The target is the thiamine biosynthesis protein ThiS from Alicyclobacillus.

Target sequence: MRIRLNGKDVSLPDGMTLRDLVRQYELDGEPVAIERNGQIVDRQAFEAEVIQDGDVIEMVRFVGGG

Starting antibody Fv, with heavy (HC) and light (LC) chains each numbered sequentially: VH: QVQLQESGPGLVKPSETLSLTCTVSGGSVSSGKSYWGWIRQPPGKGLEWIGSIDSSGSTDYNPSLKSRVTISVDTSKNQFSLKMNSMTAADTAVYYCARAGPDDDDNPVIREIAIFDYWGQGTLVTVSS VL: QSALTQPPSVSGAPGQRVAISCTGSSAGSGGSSFIHWYQQLPRTAPKLLIYGNIFRASGVPDRFSGSQSGTSASLVITGLQPEDEADYFCQSSPFRPPNTVFGTGTKVTVL

Predicted starting complex, target first:
């Protein structure tokens, strides 16, 4: 499937979750947030949210906070 | 540990220019992609972001204040500064300097949002005749 | 630039739960902004409590938590303690400039 991630076109395997995306970029355990198609996704929902073809995803990491 | 300390005059006359300096210790104003900010708080009121500057000298300002604010960095003194022109009584406030945490070297796909995690103790600036 | 709206005050007895809402065009509406929360004890600088809607800053007790729904963000204090009596501010950080915007502030009173 093809998505737009942080303003760039990216090809991903079908069936990937948002949690799988975080792991692919080696950010598991990091303070990350995801906006999917204009909506912030609860961190608890990352495992259940299956990425769909044409999704527009913004993934950010927060720096600071200790 | 990074520490920030504001310095400057506590009293400014109306129409004059405020000049404040924040001295950084335990870190460098030029290290990483840190953001260095000024925030103020009128007595008994809320916080207002004035502006920020990054280590490259790029600035962002509050649109309501932009016409009279300049933020700059002096790397030789490990300081950043605020100038605010045309002071009025409405500008009486405690002025804080703050750091938004250092950016690490980025994965080019990942965006980072820096948060003000270190604050100076604040300095009261009174605008009075 | 519009401020984020917070209730002016909330109160509770020791051990109770209080919640502080943060609402505005850039808060919790399913946009590209995130909410941070600061505690300001009397006569002190603000201290970061919660960042990125839900993450606790280092050293912040578990009784402080943040959440965001599609309509607003909230700071929740459970097990309210006398030392929690302070002003609390939300702050929005959009993905894109121009603005860092602070909320109007909430005074928490412990009865």
């Amino acid at each position: 499937m093809r998505i737009r991630l942080n303003g760039k076109d990216v090809s991903l395997p079908d069936g990937m979750t948002l949690r799988d995306l975080v792991r692919q970029y080696e950010l598991d355990g990091e303070p990350v947030a995801i906006e999917r198609n204009g909506q912030i996704v609860d961190r608890q929902a990352f495992e259940a949210e299956v990425i769909q073809d044409g999704d527009v995803i913004e993934m950010v990491r927060f720096v600071g906070g200790g | 540990q990074v520490q920030l300390q504001e310095s400057g005059p506590g009293l400014v006359k109306p129409s004059e220019t405020l000049s404040l300096t924040c001295t950084v210790s335990g870190g460098s104003v030029s290290s990483g992609k840190s953001y260095w900010g000024w925030i103020r708080q009128p007595p008994g009121k809320g916080l207002e972001w004035i502006g920020s500057i990054d280590s490259s000298g790029s600035t962002d300002y509050n649109p309501s204040l932009k016409s009279r604010v300049t933020i700059s960095v002096d790397t030789s003194k490990n300081q950043f500064s605020l100038k605010m022109n045309s002071m009025t009584a409405a500008d009486t406030a405690v002025y804080y300097c703050a750091r938004a945490g250092p950016d690490d070297d980025d994965n080019p796909v990942i965006r980072e949002i820096a948060i003000f995690d270190y604050w100076g103790q604040g300095t009261l600036v009174t605008v009075s005749s | 630039q519009s401020a984020l709206t917070q209730p002016p005050s909330v109160s509770g007895a020791p051990g109770q739960r209080v919640a502080i809402s943060c609402t505005g065009s850039s808060a919790g509406s399913g946009g590209s902004s995130f909410i941070h929360w600061y505690q300001q004890l009397p006569r002190t600088a603000p201290k970061l409590l919660i960042y990125g809607n839900i993450f606790r800053a280092s050293g912040v007790p578990d009784r402080f938590s943040g959440s965001q729904s599609g309509t607003s963000a909230s700071l929740v204090i459970t097990g309210l303690q006398p030392e929690d009596e302070a002003d609390y501010f939300c702050q929005s950080s959009p993905f894109r400039p121009p603005n860092t915007v602070f909320g109007t502030g909430t005074k928490v009173t412990v009865l």

Every structure and every effect on binding described here is predicted by computation, not measured.

What happens with LC Phe34→Tyr?

Prediction: The variant is about as likely to bind as the starting design, which is retained. In CDR-L1, the phenylalanine lies against target Ala33, Ile40, Val60 and Phe62. Tyrosine covers most of this hydrophobic patch and adds a hydrogen bond to target Glu35, but loses target Ile40, while LC Phe95 loses target Glu35. The gain and the losses may cancel.

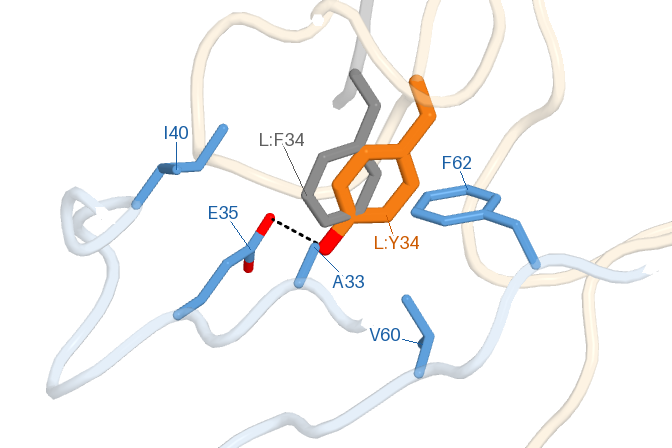
LC Phe34→Tyr, with the old side chain in gray, the new one in orange, and target Ala33, Glu35, Ile40, Val60 and Phe62 in blue. In every panel, a dashed line is a polar contact in that particular model; the text goes by what most predictions agree on, which may be fewer bonds.

How does HC Gly101→Tyr + HC Arg111→Glu + LC Gly31→Arg + LC Ser58→Thr fare?

Prediction: The model sees no real change in the likelihood of binding, and the starting design stays. HC Arg111, in CDR-H3, forms a salt bridge with target Glu58, which glutamate could not preserve. However, the variant cannot be placed reliably on the target, so this is weak evidence that the charge reversal is harmless.

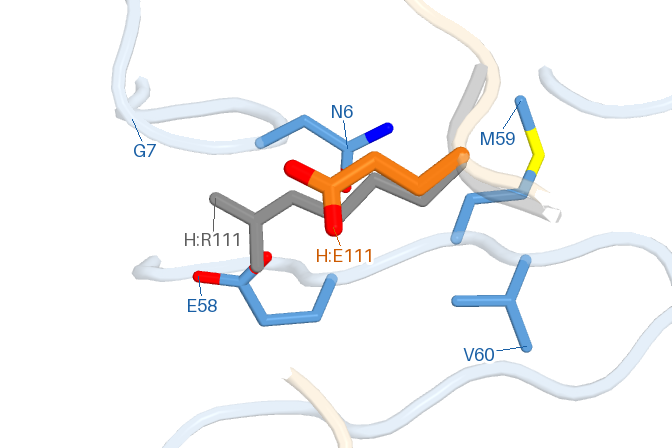
HC Arg111→Glu near target Asn6, Gly7, Glu58, Met59 and Val60.

What comes of LC Ser32→Thr + LC Phe95→Leu?

Prediction: Binding is more likely by the model, making this the best design so far. In CDR-L1, serine only grazes target Glu35, whereas threonine hydrogen-bonds to it and, with an extra methyl group, also meets target Ile40. In CDR-L3, leucine keeps the contact with target Glu58 but gives up target Glu35 and Val60. HC Arg111 gains a backbone hydrogen bond with target Met59. Threonine seems suited to this partly polar, partly hydrophobic spot, though either substitution could be responsible.

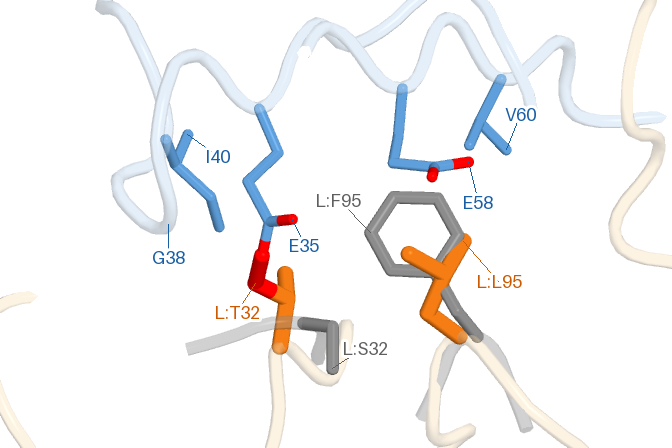
LC Ser32→Thr + LC Phe95→Leu with target Glu35, Gly38, Ile40, Glu58 and Val60.

What is the effect of HC Arg111→Lys + LC Phe34→Leu + LC Tyr51→Thr + LC Phe55→Tyr?

Prediction: This variant is less likely to bind than the best design so far and is dropped. The original LC rings at positions 34, 51 and 55 all touch target Phe62. Replacing two with smaller, nonaromatic side chains may loosen that enclosure, but the modelled complex is too uncertain to show it.

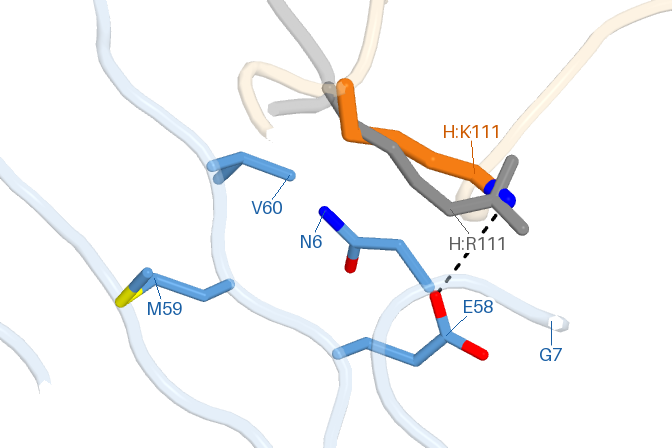
HC Arg111→Lys near target Asn6, Gly7, Glu58, Met59 and Val60.

What about HC Arg111→His + HC Ala114→Ile + LC Tyr51→Asn + LC Phe55→Val?

Prediction: The model finds binding less likely, so none of these is kept. No dependable structure emerges, and any explanation is tentative. Histidine, short and mostly neutral, is a poor replacement for arginine opposite target Glu58, and both LC substitutions remove rings that rest on target Pro31 and Phe62.

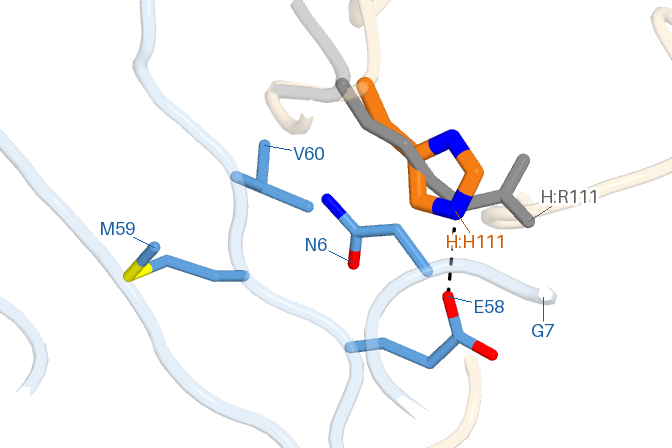
HC Arg111→His near target Asn6, Gly7, Glu58, Met59 and Val60.

Where does HC Lys33→Asn + HC Pro102→Gly + HC Asp106→Pro + HC Val109→Tyr lead?

Prediction: The variant is more likely to bind and becomes the best design so far. The contacts do not explain why. HC positions 33, 102 and 106 have little or no contact before or after. HC Val109 touches target Leu5 and Tyr25 and has a backbone hydrogen bond to target Asn6, while tyrosine merely brushes that asparagine. HC Ile110 also trades target Tyr25 for target Arg61. Removing one proline and adding another may favor a useful CDR-H3 shape.

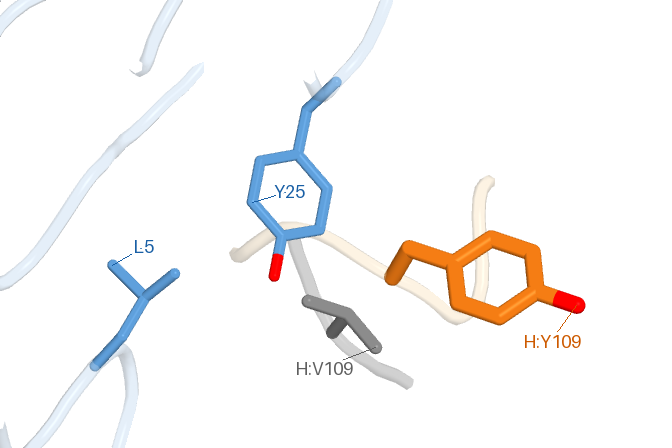
HC Val109→Tyr beside target Leu5 and Tyr25.

What follows from HC Asn107→Val + HC Tyr109→Gly + HC Ile115→Val + HC Asp117→Ser?

Prediction: The modelled likelihood of binding rises, and all four CDR-H3 substitutions are carried forward. HC Val107 lies against target Arg61, where asparagine had no lasting contact, and HC Gly109 restores the backbone hydrogen bond to target Asn6. HC Val115 loses target Phe62 but still pairs with the backbone of target Val63. HC Ser117 hydrogen-bonds to the backbone of target Gly64, which aspartate simply touched. Salt bridges also appear between HC Asp104 and target Arg61, and between LC Arg96 and target Glu58. The loop may settle better as a whole, and no single substitution can be credited.

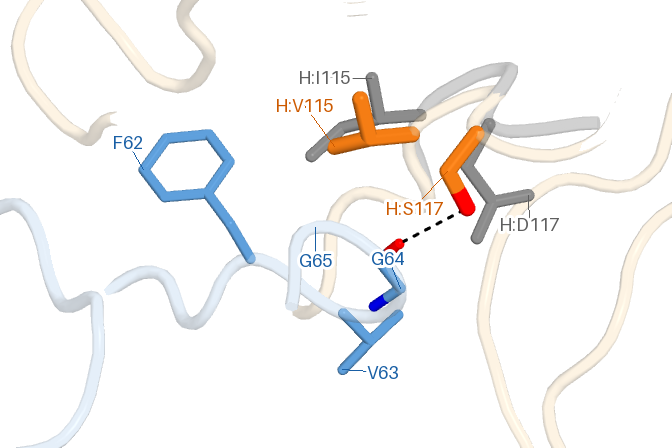
HC Ile115→Val + HC Asp117→Ser along target Phe62, Val63, Gly64 and Gly65.

What does HC Gly101→Val do?

Prediction: It leaves the design less likely to bind, so glycine stays. Either residue only skims target Val63 and Gly64, but contacts shift further along CDR-H3. HC Asp103 takes over the salt bridge to target Arg61 from HC Asp104, and HC Val107 and HC Glu112 stop packing against that arginine. A branched side chain may restrict a backbone shape that glycine allows in this loop sequence.

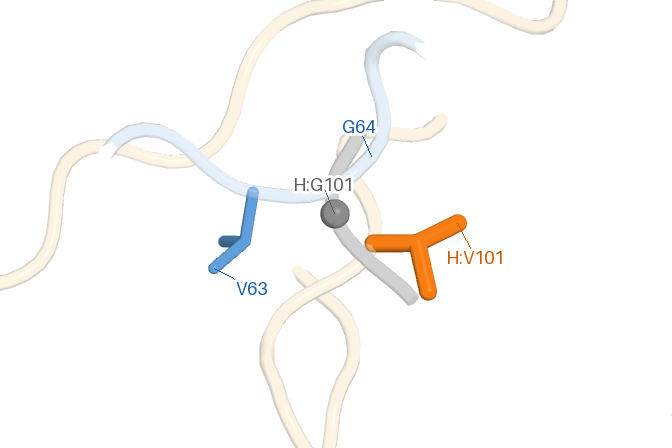
HC Gly101→Val beside target Val63 and Gly64.

How does the design respond to HC Asp60→Asn + HC Asp104→Gly?

Prediction: Binding is about equally likely, and the pair is not adopted. HC position 60, in CDR-H2, has no persistent target contact either way. Glycine at HC position 104 removes the salt bridge to target Arg61, while HC Arg111 gains packing against target Asn6 and Glu58. The bridge appears dispensable, or at least easily offset.

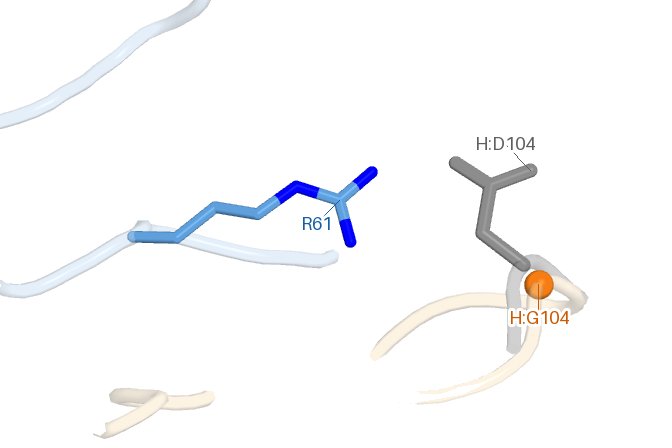
HC Asp104→Gly with target Arg61.

What results from HC Gly32→Thr + HC Gly101→Val + HC Asp104→His + HC Glu112→Asp?

Prediction: By the model, this variant is about as likely to bind as the best design so far, which remains in place. HC Thr32 stays out of the interface, and HC Val101 now pairs with the backbone of target Gly64. HC His104 replaces the salt bridge with a hydrogen bond to target Glu30 and a backbone hydrogen bond to target Arg61. HC Asp112, shorter but still acidic, keeps its salt bridge to that arginine. Since the valine alone is unfavorable, its companions seem to compensate.

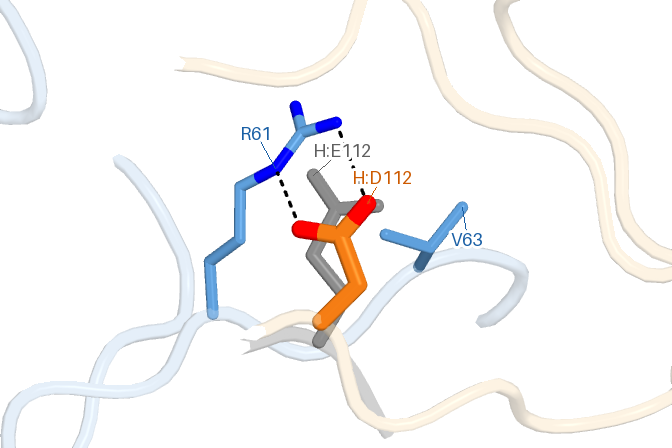
HC Glu112→Asp with target Arg61 and Val63.

How does HC Gly109→Phe + HC Glu112→Asp + HC Ser117→Arg + LC Tyr51→His compare?

Prediction: Binding becomes less likely, and the variant is set aside. HC Phe109 adds contacts with target Lys8 and Tyr25, and HC Asp112 retains the salt bridge to target Arg61. However, HC Arg117 lies along target Gly64 and Gly65 without serine's hydrogen bond. In the LC framework, His51 keeps target Gly65 but loses tyrosine's reach to target Pro31 and Phe62. HC Arg111 also loses its backbone bond with target Met59. Together, these losses may outweigh the new packing.

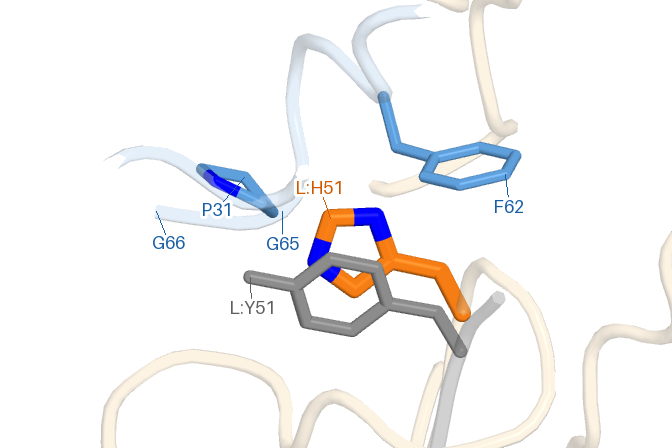
LC Tyr51→His with target Pro31, Phe62, Gly65 and Gly66.

What happens with HC Ala114→Phe?

Prediction: The likelihood of binding is essentially unchanged, and alanine is retained. Despite its size, the ring makes only glancing contact with target Val63, as alanine does, and HC Glu112 loses its packing against target Arg61. This CDR-H3 position seems to have room for bulk without rewarding it.

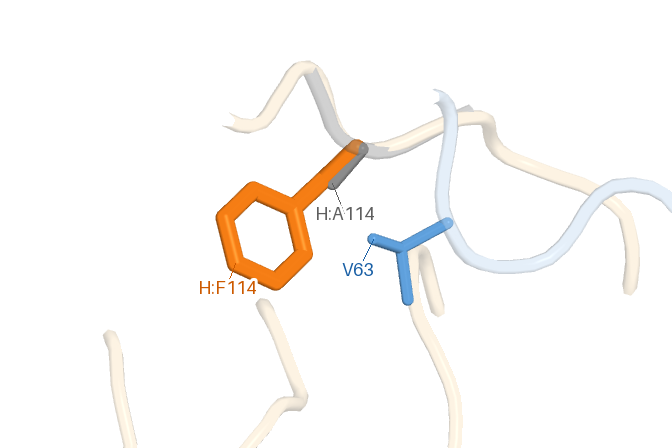
HC Ala114→Phe beside target Val63.

What is the effect of LC Pro97→Gly?

Prediction: The model rates this variant more likely to bind, and it takes over as the best design so far. Neither residue holds a contact with the target, so the effect is probably indirect. Nearby LC Leu95 now reaches target Val60, as does HC Arg111. HC Asp105 gains a backbone hydrogen bond to target Arg61, though HC Glu112 loses packing there. Exchanging rigid proline for flexible glycine may let CDR-L3 and its neighbors fit more closely.

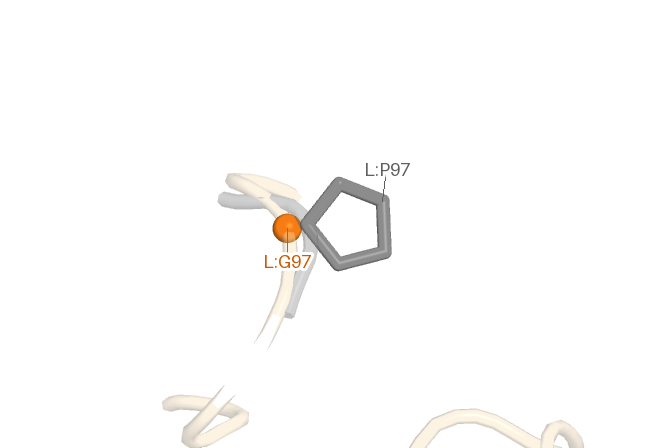
LC Pro97→Gly, with no target residue close enough to be drawn.

What does HC Gly101→Val do in this new background?

Prediction: Once more the design is less likely to bind, and glycine is kept. Valine gains a backbone hydrogen bond with target Gly64, which glycine hardly touches. Yet HC Asp104 and HC Glu112 lose their salt bridges to target Arg61, and HC Asp105 loses its hydrogen bond there. A new bridge from HC Asp103 apparently does not make up for this, suggesting that a local gain can come at a cost along the loop.

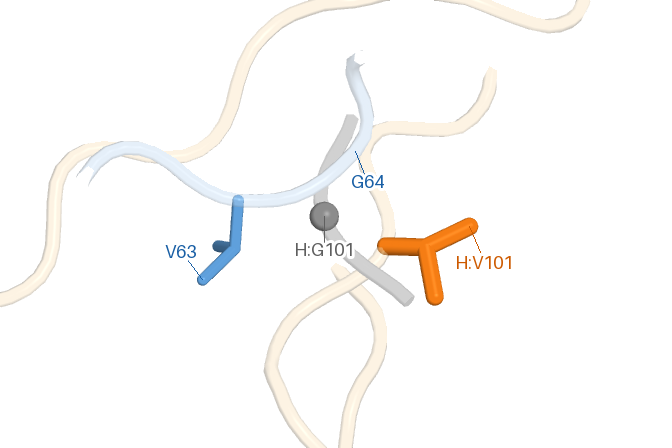
HC Gly101→Val next to target Val63 and Gly64.

What comes of HC Gly102→Glu + LC Phe34→Tyr + LC Gly52→Asp + LC Ser58→Tyr?

Prediction: Binding is far less likely by the model, and the set is discarded. HC Glu102 gains packing against target Val63 and Gly64, LC Tyr58 keeps the backbone bond with target Gly65, and LC Tyr34 loses target Val60. In CDR-L2, LC Asp52 forms a salt bridge with target Arg43, but also puts a charge against target Phe62, which glycine scarcely touched. The backbone bond between HC Arg111 and target Met59 disappears. LC Phe34→Tyr alone was neutral in the starting design, so the cost of stripping water from carboxylates beside hydrophobic residues is a more plausible cause, though unproven.

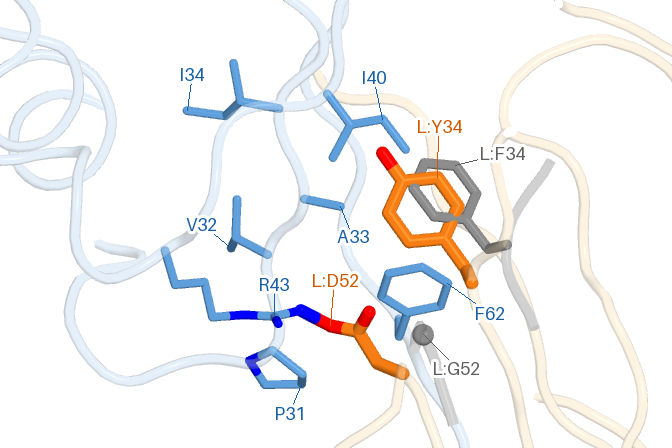
LC Phe34→Tyr + LC Gly52→Asp among target Pro31, Val32, Ala33, Ile34, Ile40, Arg43 and Phe62.

How does LC Phe34→Trp + LC Leu95→Ser fare?

Prediction: The pair makes binding less likely and is not carried forward. Tryptophan covers the same target residues as phenylalanine. Serine, small and polar, loses leucine's contacts with target Glu35, Glu58 and Val60, and neighboring LC Arg96 loses a salt bridge to target Glu35. The contacts point toward the serine, although a cost from the larger ring cannot be excluded.

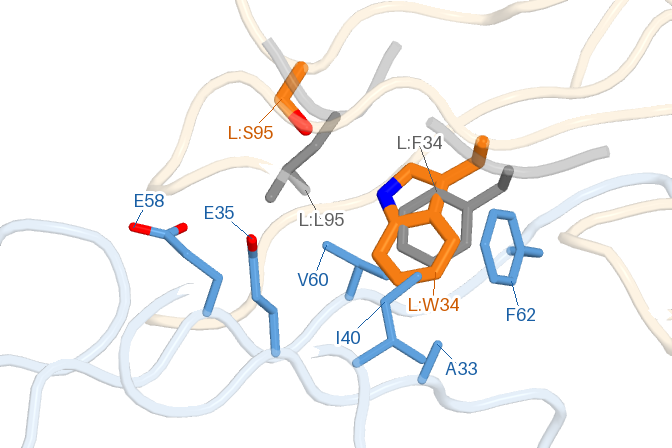
LC Phe34→Trp + LC Leu95→Ser with target Ala33, Glu35, Ile40, Glu58, Val60 and Phe62.

What about HC Pro108→Arg + HC Ile113→Asp + HC Ala114→Phe + LC Leu95→Ile?

Prediction: This variant is much less likely to bind, so the best design so far stands. HC Ile113 sits against target Val60 and Phe62. Aspartate preserves its backbone bonds with target Arg61 and Val63, but loses target Val60 and brings a charge up to target Phe62. LC Ile95 also loses target Val60. HC Arg108, like proline, only grazes target Tyr25, and HC Phe114 now rests on target Val63. Poorer cover of the hydrophobic patch is a likely cause, though no substitution is isolated here.

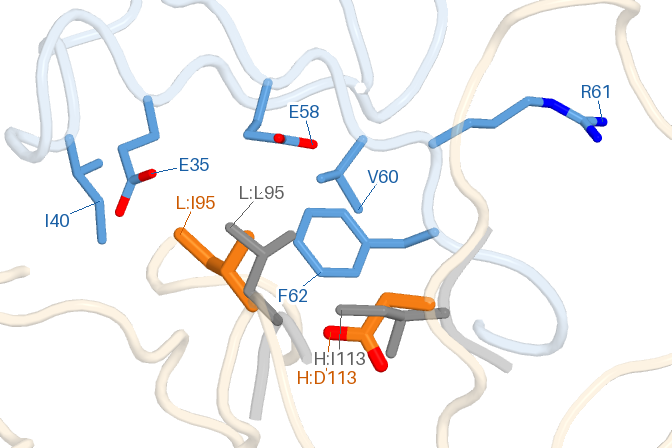
HC Ile113→Asp + LC Leu95→Ile with target Glu35, Ile40, Glu58, Val60, Arg61 and Phe62.

The best design overall is the one completed by LC Pro97→Gly, and by the model it is far more likely to bind than the start. It carries HC Lys33→Asn + HC Pro102→Gly + HC Asp106→Pro + HC Asn107→Val + HC Val109→Gly + HC Ile115→Val + HC Asp117→Ser + LC Ser32→Thr + LC Phe95→Leu + LC Pro97→Gly. Its interface is predicted with confidence.

Final sequence: VH: QVQLQESGPGLVKPSETLSLTCTVSGGSVSSGNSYWGWIRQPPGKGLEWIGSIDSSGSTDYNPSLKSRVTISVDTSKNQFSLKMNSMTAADTAVYYCARAGGDDDPVPGIREIAVFSYWGQGTLVTVSS VL: QSALTQPPSVSGAPGQRVAISCTGSSAGSGGTSFIHWYQQLPRTAPKLLIYGNIFRASGVPDRFSGSQSGTSASLVITGLQPEDEADYFCQSSPLRGPNTVFGTGTKVTVL

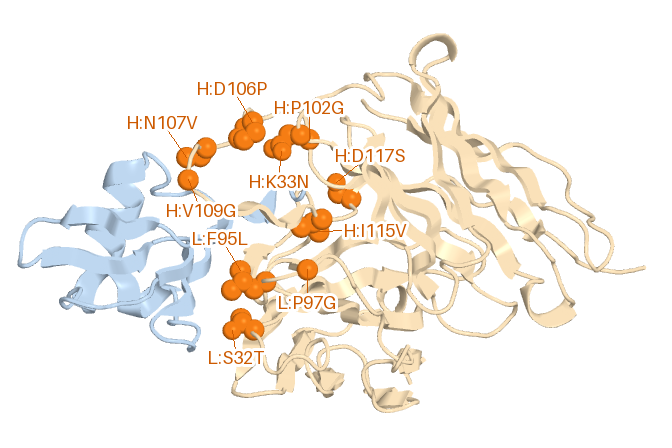
The whole final complex, with the target in pale blue, the binder in pale orange and side chains that differ from the start as orange spheres.

Against ThiS, the predictions favor a CDR-H3 that pairs backbone to backbone with target Met59, Arg61 and Val63, through HC positions 111, 113 and 115. They also favor hydrophobic cover for target Val60 and Phe62, from aliphatic HC Ile113 and LC Leu95 and aromatic rings at LC positions 34, 51 and 55. HC Ile110 supplies similar cover for target Tyr25 and Leu27.

Around this core, the favored design matches charges: HC Arg111 and LC Arg96 face target Glu58, and acidic HC positions 104 and 112 face target Arg61, though not every salt bridge appears necessary. Small hydroxyl side chains at LC position 32 and HC position 117 hydrogen-bond to target Glu35 and Gly64, respectively. The cleanest evidence concerns residues with little or no contact, where glycine is preferred to proline at LC position 97 and to valine at HC position 101. Less directly, because the substitutions came in groups, the predictions favor keeping the LC rings large, avoiding a small polar residue at LC position 95, and keeping carboxylates away from target Phe62, even when they offer a new salt bridge.